Client: My target is a transcriptional repressor from Eubacteriales, possibly a single domain of it. The site is a surface of helices and adjoining loops, and the binder is a nanobody.

Target: MEKKQNFSRKREAILETLKATKTHPTAEWVYEQLKPSFPDLSLGTVYRNLGRFKKNGTIITVAVVNGQERYDADVSPHSHFVCTHCGAVLDINMEFLGPEDSAKVSRMLGAKVESHQIVFRGLCAACAAECKTNQGA

Starting nanobody: QVQLVESGGALVQPGGSLRLSCAASGFTSSILLARWYRQAPGKEREWVAGMIVSLDIISYEDSVKGRFTISRDDARNTVYLQMNSLKPEDTAVYYCNVLSSYQYWGQGTQVTVSS

The two are predicted to dock like this:
Amino acid sequence: MEKKQNFSRKREAILETLKATKTHPTAEWVYEQLKPSFPDLSLGTVYRNLGRFKKNGTIITVAVVNGQERYDADVSPHSHFVCTHCGAVLDINMEFLGPEDSAKVSRMLGAKVESHQIVFRGLCAACAAECKTNQGA
Amino acid sequence: QVQLVESGGALVQPGGSLRLSCAASGFTSSILLARWYRQAPGKEREWVAGMIVSLDIISYEDSVKGRFTISRDDARNTVYLQMNSLKPEDTAVYYCNVLSSYQYWGQGTQVTVSS
Repeated sequence: MEKKQNFSRKREAILETLKATKTHPTAEWVYEQLKPSFPDLSLGTVYRNLGRFKKNGTIITVAVVNGQERYDADVSPHSHFVCTHCGAVLDINMEFLGPEDSAKVSRMLGAKVESHQIVFRGLCAACAAECKTNQGA
Repeated sequence: QVQLVESGGALVQPGGSLRLSCAASGFTSSILLARWYRQAPGKEREWVAGMIVSLDIISYEDSVKGRFTISRDDARNTVYLQMNSLKPEDTAVYYCNVLSSYQYWGQGTQVTVSS
């Protein structure tokens, strides 16, 4: 009984961590945050639960940065920015494409567009400012 | 602007008690994790106690179990660490840490346990 509740609480905690944070974390980061609260938590358990959440549509992978997936529990339409220097993954709370764009793609390909994803890549504000300072701007 | 401000650190004799406070301000999102860390001179910062707020899960590092109690006042948005039966090895700078939309750290409060 207690063991089943702890297992369910681990899953709930993993999901709550993803829902709360805006950093688009890796599996390892989620594990590090929760390990003190669940001393018997394994990284394998975290990966298994993330896989479950991906399969049932509860989360998505929004980027791969340095070979590690970054997750988002906000599956509503929005866009992301990836800093190519520090690896930050930021939300852009704007849709840059509308129904007209999807319809155009559908016509061009003879296909049915069901979704899209936009990712911008570059330097975040902090990294861009550091670059300017180093160039003597 | 999100801020975490620790207070309550002091010099205290072995066996004494202190209550640390961490006042949180400027948060627009729910707090998920509230945690206390400590760092003794020349050592790495170590986790001491933590709370997963939404699940009422509280945990402690083994050396402080039974002596320290983490708690939270929702109305004041403040996290506490009640420290009893203090030992010289508890001497450290104590840091408040909160995970919300991002991870935030306070500046620390010094606790010194000495005769």

Consultant: Every structure and binding effect here is a computational judgment, drawn from how a structure predictor rates the interface, and none is measured. Numbering is sequential along each chain, with no antibody scheme.

Client: What does Ile52Gln do? In the binder's CDR2, Ile52 rests against the target's Ser37 and Phe38.

Consultant: Predicted affinity falls, and the variant has no reliable placement on the target. A polar amide is probably a poor replacement for a hydrocarbon beside the Phe38 ring.

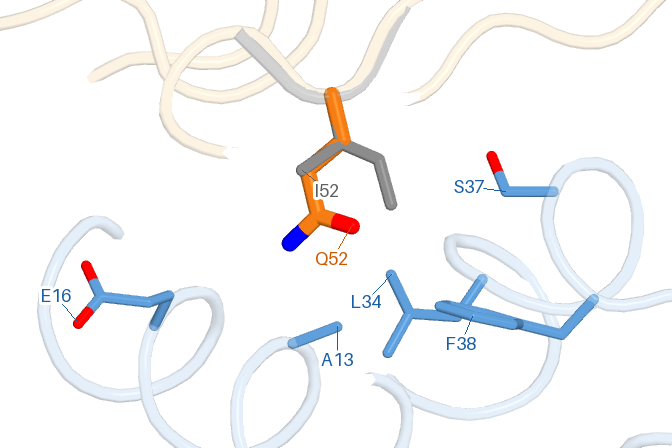
Ile52Gln laid onto the earlier pose, with the old side chain in gray, the new one in orange and target residues, including Ser37 and Phe38, in blue. These views use one predicted model apiece and draw its polar contacts as dashes; the text goes by what most predictions agree on, which may be fewer bonds.

Client: And Leu99Val? That CDR3 leucine lies against the target's Trp29.

Consultant: It is inferior to the starting design by the score. The bound arrangement becomes uncertain, perhaps because valine, one carbon shorter, cannot reach the tryptophan as well.

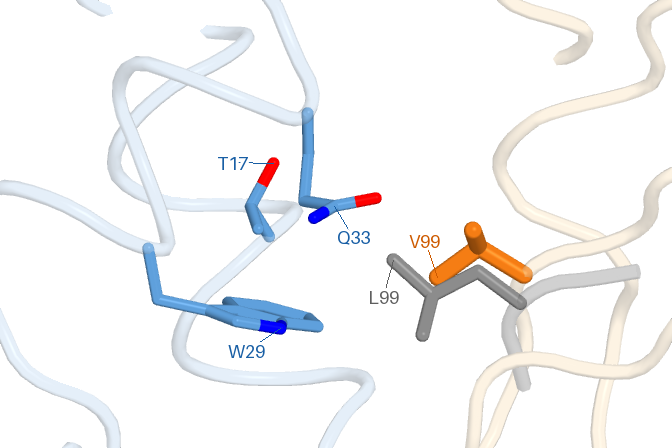
Leu99Val near the target's Thr17, Trp29 and Gln33.

Client: What about Ser30Pro in CDR1, where the serine has no consistent contact with the target?

Consultant: It is predicted to be harmless, with no gain, so the starting design stays. Proline makes no consistent contact either, and the loop seems to tolerate its rigid ring.

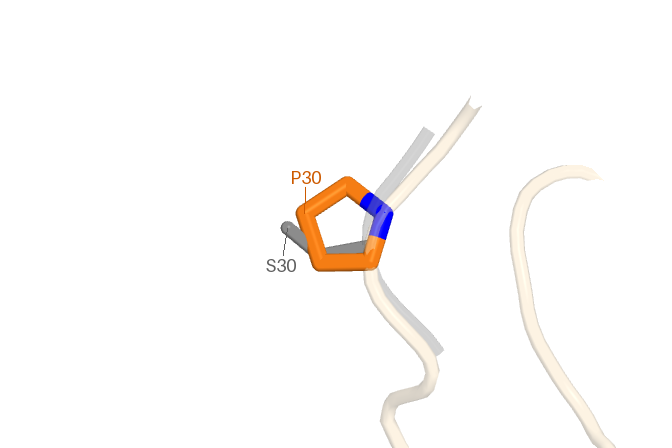
Ser30Pro, with no target residue close enough to be drawn.

Client: Suppose proline replaces the isoleucine beside the target's Ser37 and Phe38, as Ile52Pro.

Consultant: Predicted binding is weaker, and no dependable pose emerges. Since glutamine and proline both lose here, the position probably favors isoleucine's nonpolar bulk. Proline may also distort the backbone.

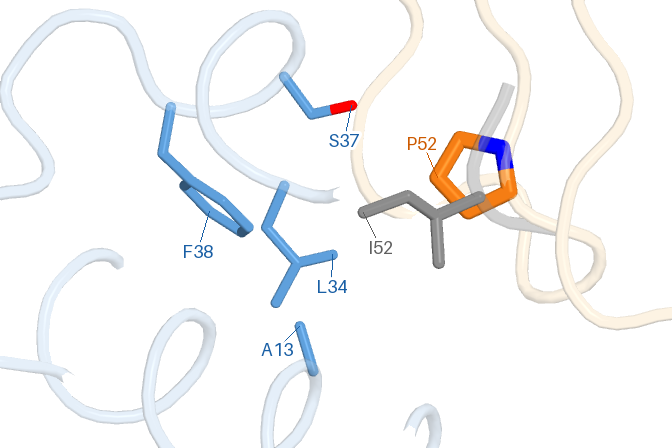
Ile52Pro laid onto the earlier pose, near the target's Ala13, Leu34, Ser37 and Phe38.

Client: How does Ile57Asn with Ser59Ile fare? In CDR2, Ile57 contacts the target's Arg9 and Phe38, while Ser59 only grazes its Pro36 and Ser37.

Consultant: The pair is predicted to be harmful, and the complex is too uncertain to read contacts from. Losing nonpolar contact with Phe38 is a plausible cause, but either substitution could be responsible.

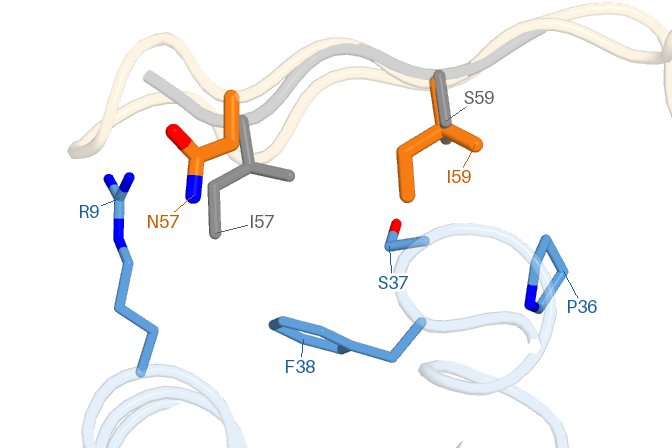
Ile57Asn and Ser59Ile laid onto the earlier pose, near the target's Arg9, Pro36, Ser37 and Phe38.

Client: And Ser54Arg with Ile57Gln? The binder's Ser54 brushes the target's Glu16, and Ile57 again starts against Arg9 and Phe38.

Consultant: Predicted affinity falls relative to the start. Arginine could in principle pair with Glu16, but there is no trustworthy pose to support that. Both variants with a polar residue at 57 lose, which hints at a hydrophobic preference, though neither isolates it.

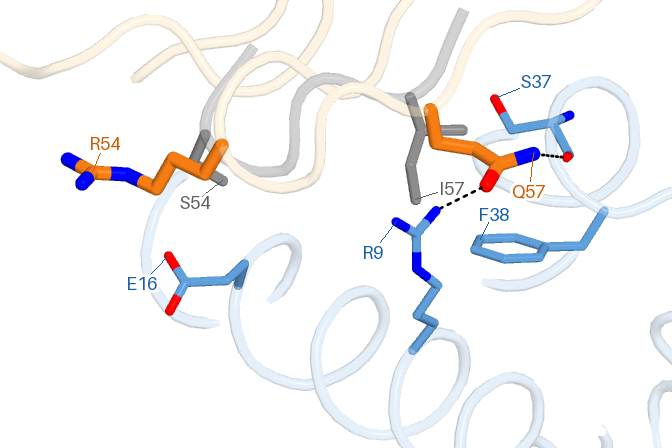
Ser54Arg and Ile57Gln near the target's Arg9, Glu16, Ser37 and Phe38.

Client: What happens with Leu55Val? This CDR2 leucine sits on Glu12 and Ala13 in a target helix.

Consultant: The variant is inferior by the score, so the start remains the best design so far. Its position on the target is doubtful. Valine is also hydrophobic, so leucine's length or shape is probably what matters.

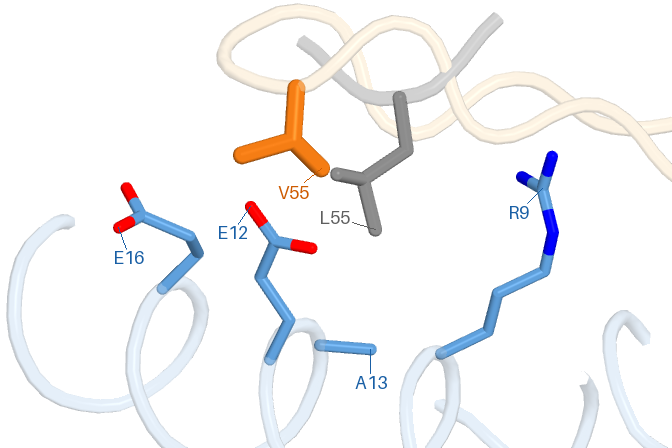
Leu55Val near the target's Arg9, Glu12, Ala13 and Glu16.

Client: What about Ser30Pro together with Ser101Gly? Ser30 has no regular partner. In CDR3, Ser101 leans on the target's Lys22 and has backbone hydrogen bonds with it and Thr21.

Consultant: Predicted affinity rises, and both substitutions carry forward. Gly101 keeps those hydrogen bonds and adds a backbone-to-backbone bond with the target's Ala20, while Pro30 still has no steady contact. Since Ser30Pro alone is neutral, glycine is the likely contributor, perhaps because its flexibility lets the two backbones fit more closely.

Elsewhere, the binder's Ser54 gains a hydrogen bond to the target's Glu16, which Leu55 now touches too, and the binder's Ser59 settles against Ser37. The binder's Leu32 and Ile52 lose contact with Thr17 and Ser37, respectively.

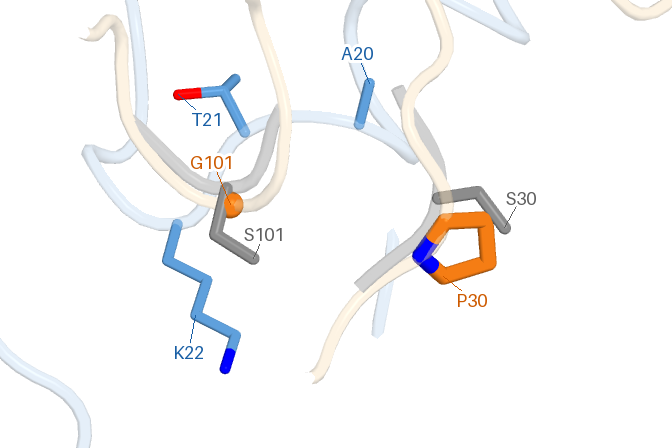
The Ser101Gly and Ser30Pro variant, with the target's Ala20, Thr21 and Lys22.

Client: On that background, what does Gln103Glu do? This CDR3 glutamine only just reaches the target's Gln33.

Consultant: It is predicted to be helpful and joins the best design so far. Glutamate touches Gln33 just as lightly, so the contacts do not explain the gain. A longer-range effect of the negative charge is one possibility.

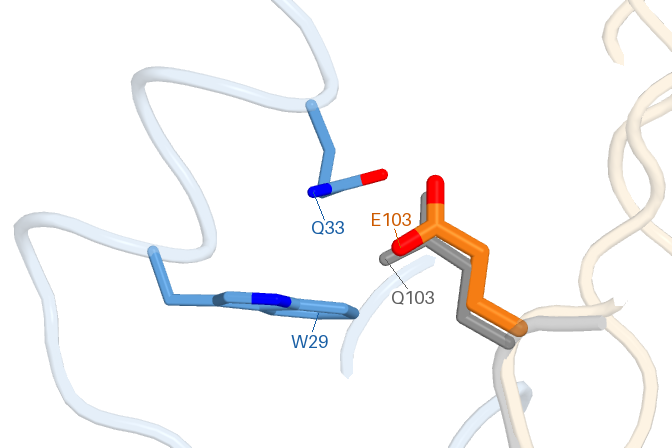
Gln103Glu near the target's Trp29 and Gln33.

Client: And Tyr102Asp next door? The tyrosine lies against the target's Lys22 and Thr23.

Consultant: Predicted binding is weaker, so tyrosine stays. Aspartate forms a salt bridge with Lys22 but gives up the packing on both residues. An exposed charge pair competes with water, and it apparently cannot make up for the broad ring.

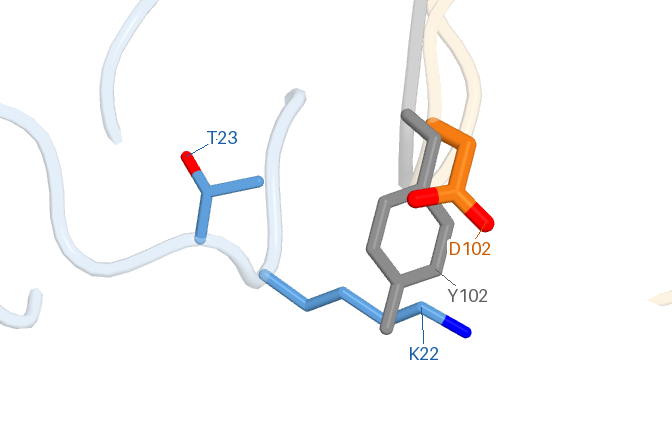
Tyr102Asp beside the target's Lys22 and Thr23.

Client: What about Ile57Leu? In the best design so far, Ile57 rests on just the target's Arg9.

Consultant: Predicted affinity is essentially unchanged, and isoleucine is kept. Leucine contacts both Arg9 and Phe38, and the binder's Ile52 picks up the target's Glu16. That fits a position that accepts similar hydrophobic side chains, and it shows that extra contacts need not improve a design.

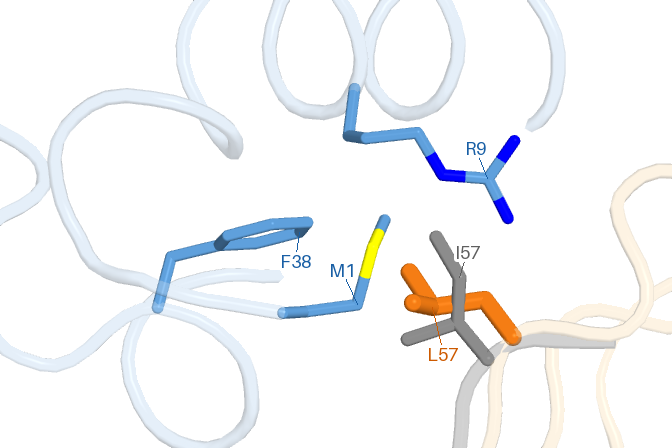
Ile57Leu near the target's Met1, Arg9 and Phe38.

Client: How about Gly101Ser with Tyr102Arg? Gly101 hydrogen-bonds through its backbone to the target's Ala20, Thr21 and Lys22, and Tyr102 covers Lys22 and Thr23.

Consultant: This variant is far inferior by the score. Ser101 only skims that stretch, without the hydrogen bonds, and Arg102 finds no lasting contact, although the binder's Ile52 regains Ser37. Serine does form bonds here in the starting design, so its return is unlikely to be the whole story. Arginine may be repelled by Lys22 and help pull the loop away.

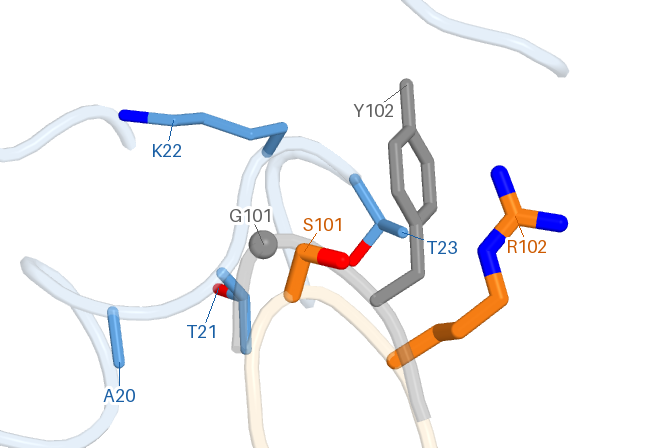
Gly101Ser and Tyr102Arg near the target's Ala20, Thr21, Lys22 and Thr23.

Client: What of Ser54Ile with Tyr102Phe? Ser54 hydrogen-bonds to the target's Glu16, and Tyr102 sits on Lys22 and Thr23.

Consultant: Together they are predicted to be harmful. Phe102 keeps the ring's contacts, while Ile54 presses on Glu16 with no hydrogen bond. The binder's Leu55 loses Glu16 and its Leu99 loses Ala20, whereas its Leu32 gains Glu16 and Thr17 and its Ile52 gains Ser37. The missing hydrogen bond is a reasonable suspect, but the tyrosine hydroxyl could matter too.

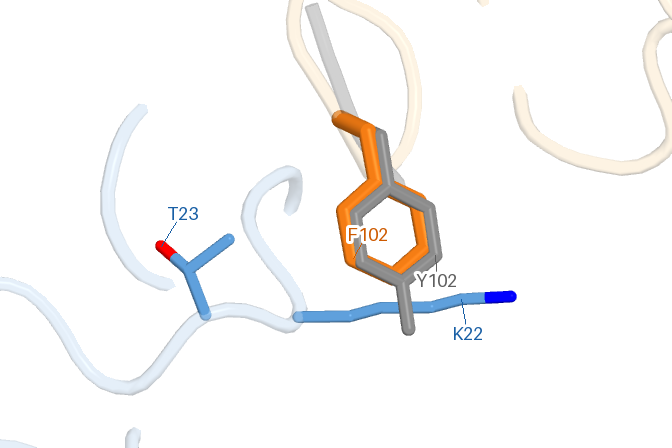
Tyr102Phe beside the target's Lys22 and Thr23.

Client: And Leu55Val with Tyr102Gly? Leu55 now lies along the target's Glu12, Ala13 and Glu16, with a backbone hydrogen bond to Arg9. Tyr102 still meets Lys22 and Thr23.

Consultant: Predicted affinity falls sharply, leaving no credible bound pose. Leu55Val is already unfavorable alone in the starting design, and removing the ring at 102 probably undermines a second part of the interface.

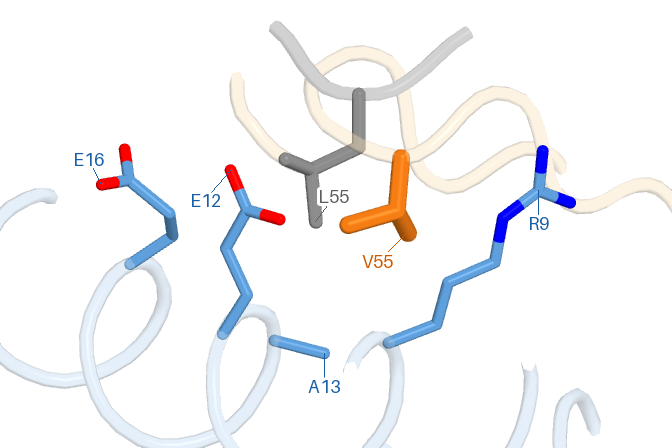
Leu55Val near the target's Arg9, Glu12, Ala13 and Glu16.

Client: What about Arg35Thr with Leu99Tyr? In CDR1, Arg35 hydrogen-bonds to the target's Gln33, while Leu99 in CDR3 contacts its Ala20 and Trp29.

Consultant: Predicted binding is much weaker, and the nanobody cannot be placed with confidence. Threonine is probably too short to reach Gln33, and tyrosine may crowd the space leucine fills, but their effects cannot be separated. Neither is kept.

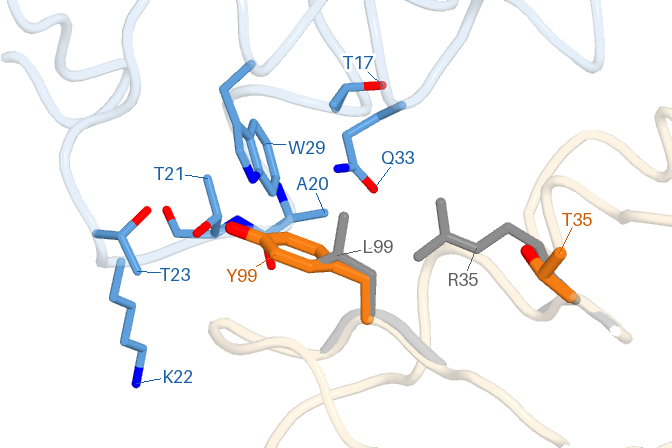
Arg35Thr and Leu99Tyr laid onto the earlier pose, near target residues including Ala20, Trp29 and Gln33.

Client: What does Leu32Gly do? In the best design so far, this CDR1 leucine rests against the target's Ala20.

Consultant: The variant is superior by the score, and the substitution is kept. Gly32 has only a glancing contact with Ala20, and the binder's Leu55 loses its backbone hydrogen bond to Arg9, so the contacts offer no explanation. Removing the side chain might relieve crowding or let the loop relax.

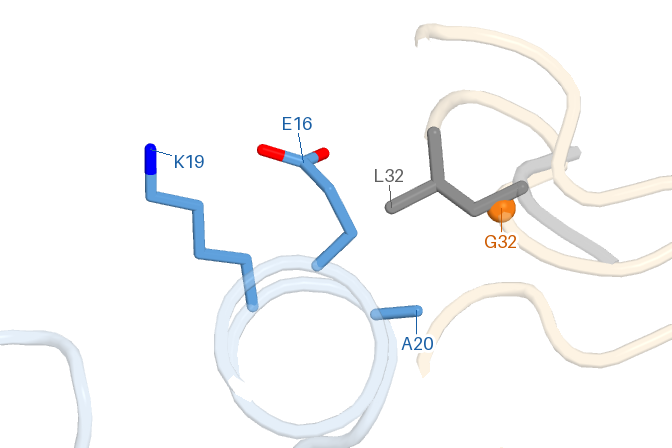
Leu32Gly near the target's Glu16, Lys19 and Ala20.

Client: Which design is best overall?

Consultant: The one carrying Ser30Pro, Leu32Gly, Ser101Gly and Gln103Glu. It is far superior to the start by the score, and its interface is predicted with confidence.

Final nanobody: QVQLVESGGALVQPGGSLRLSCAASGFTSPIGLARWYRQAPGKEREWVAGMIVSLDIISYEDSVKGRFTISRDDARNTVYLQMNSLKPEDTAVYYCNVLSGYEYWGQGTQVTVSS

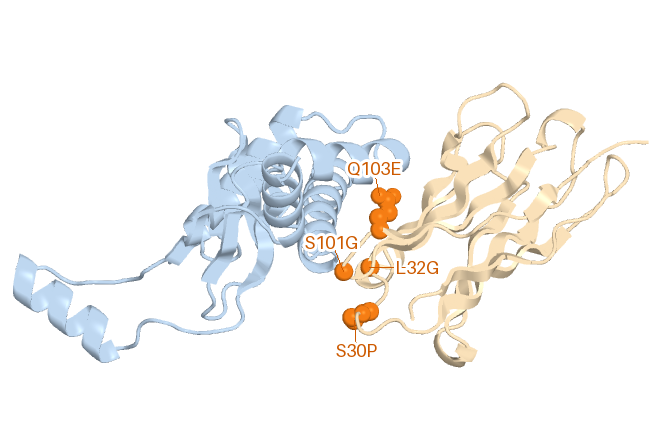
The whole final complex, with the target in pale blue, the binder in pale orange and the side chains that differ from the start as orange spheres.

Client: So what does this target want from a binder?

Consultant: The predictions favor hydrophobic side chains of the right shape in CDR2: Ile52 against the target's Ala13 and Phe38, Leu55 along its Glu12, Ala13 and Glu16, and isoleucine or leucine at 57 by its Arg9 and Phe38. In CDR3 they favor Leu99 against the target's Ala20 and Trp29, glycine at 101 for backbone bonds from Ala20 to Lys22, and tyrosine at 102 over Lys22 and Thr23.

Around these, the binder's Arg35, Ser54 and Ser59 hydrogen-bond to the target's Gln33, Glu16 and Ser37, respectively, and framework Trp47 lies on Pro36 and Ser37, though no variant isolates their contributions. Glycine at 32 and glutamate at 103 are favored for less clear reasons.

The predictions argue against shortening Leu55 or Leu99 to valine, putting glutamine or proline at 52, and trading the ring at 102 for a salt bridge. On the weaker evidence of paired substitutions, they also disfavor polar residues at 57, bulky ones at 54, arginine or glycine at 102, and threonine at 35 with tyrosine at 99.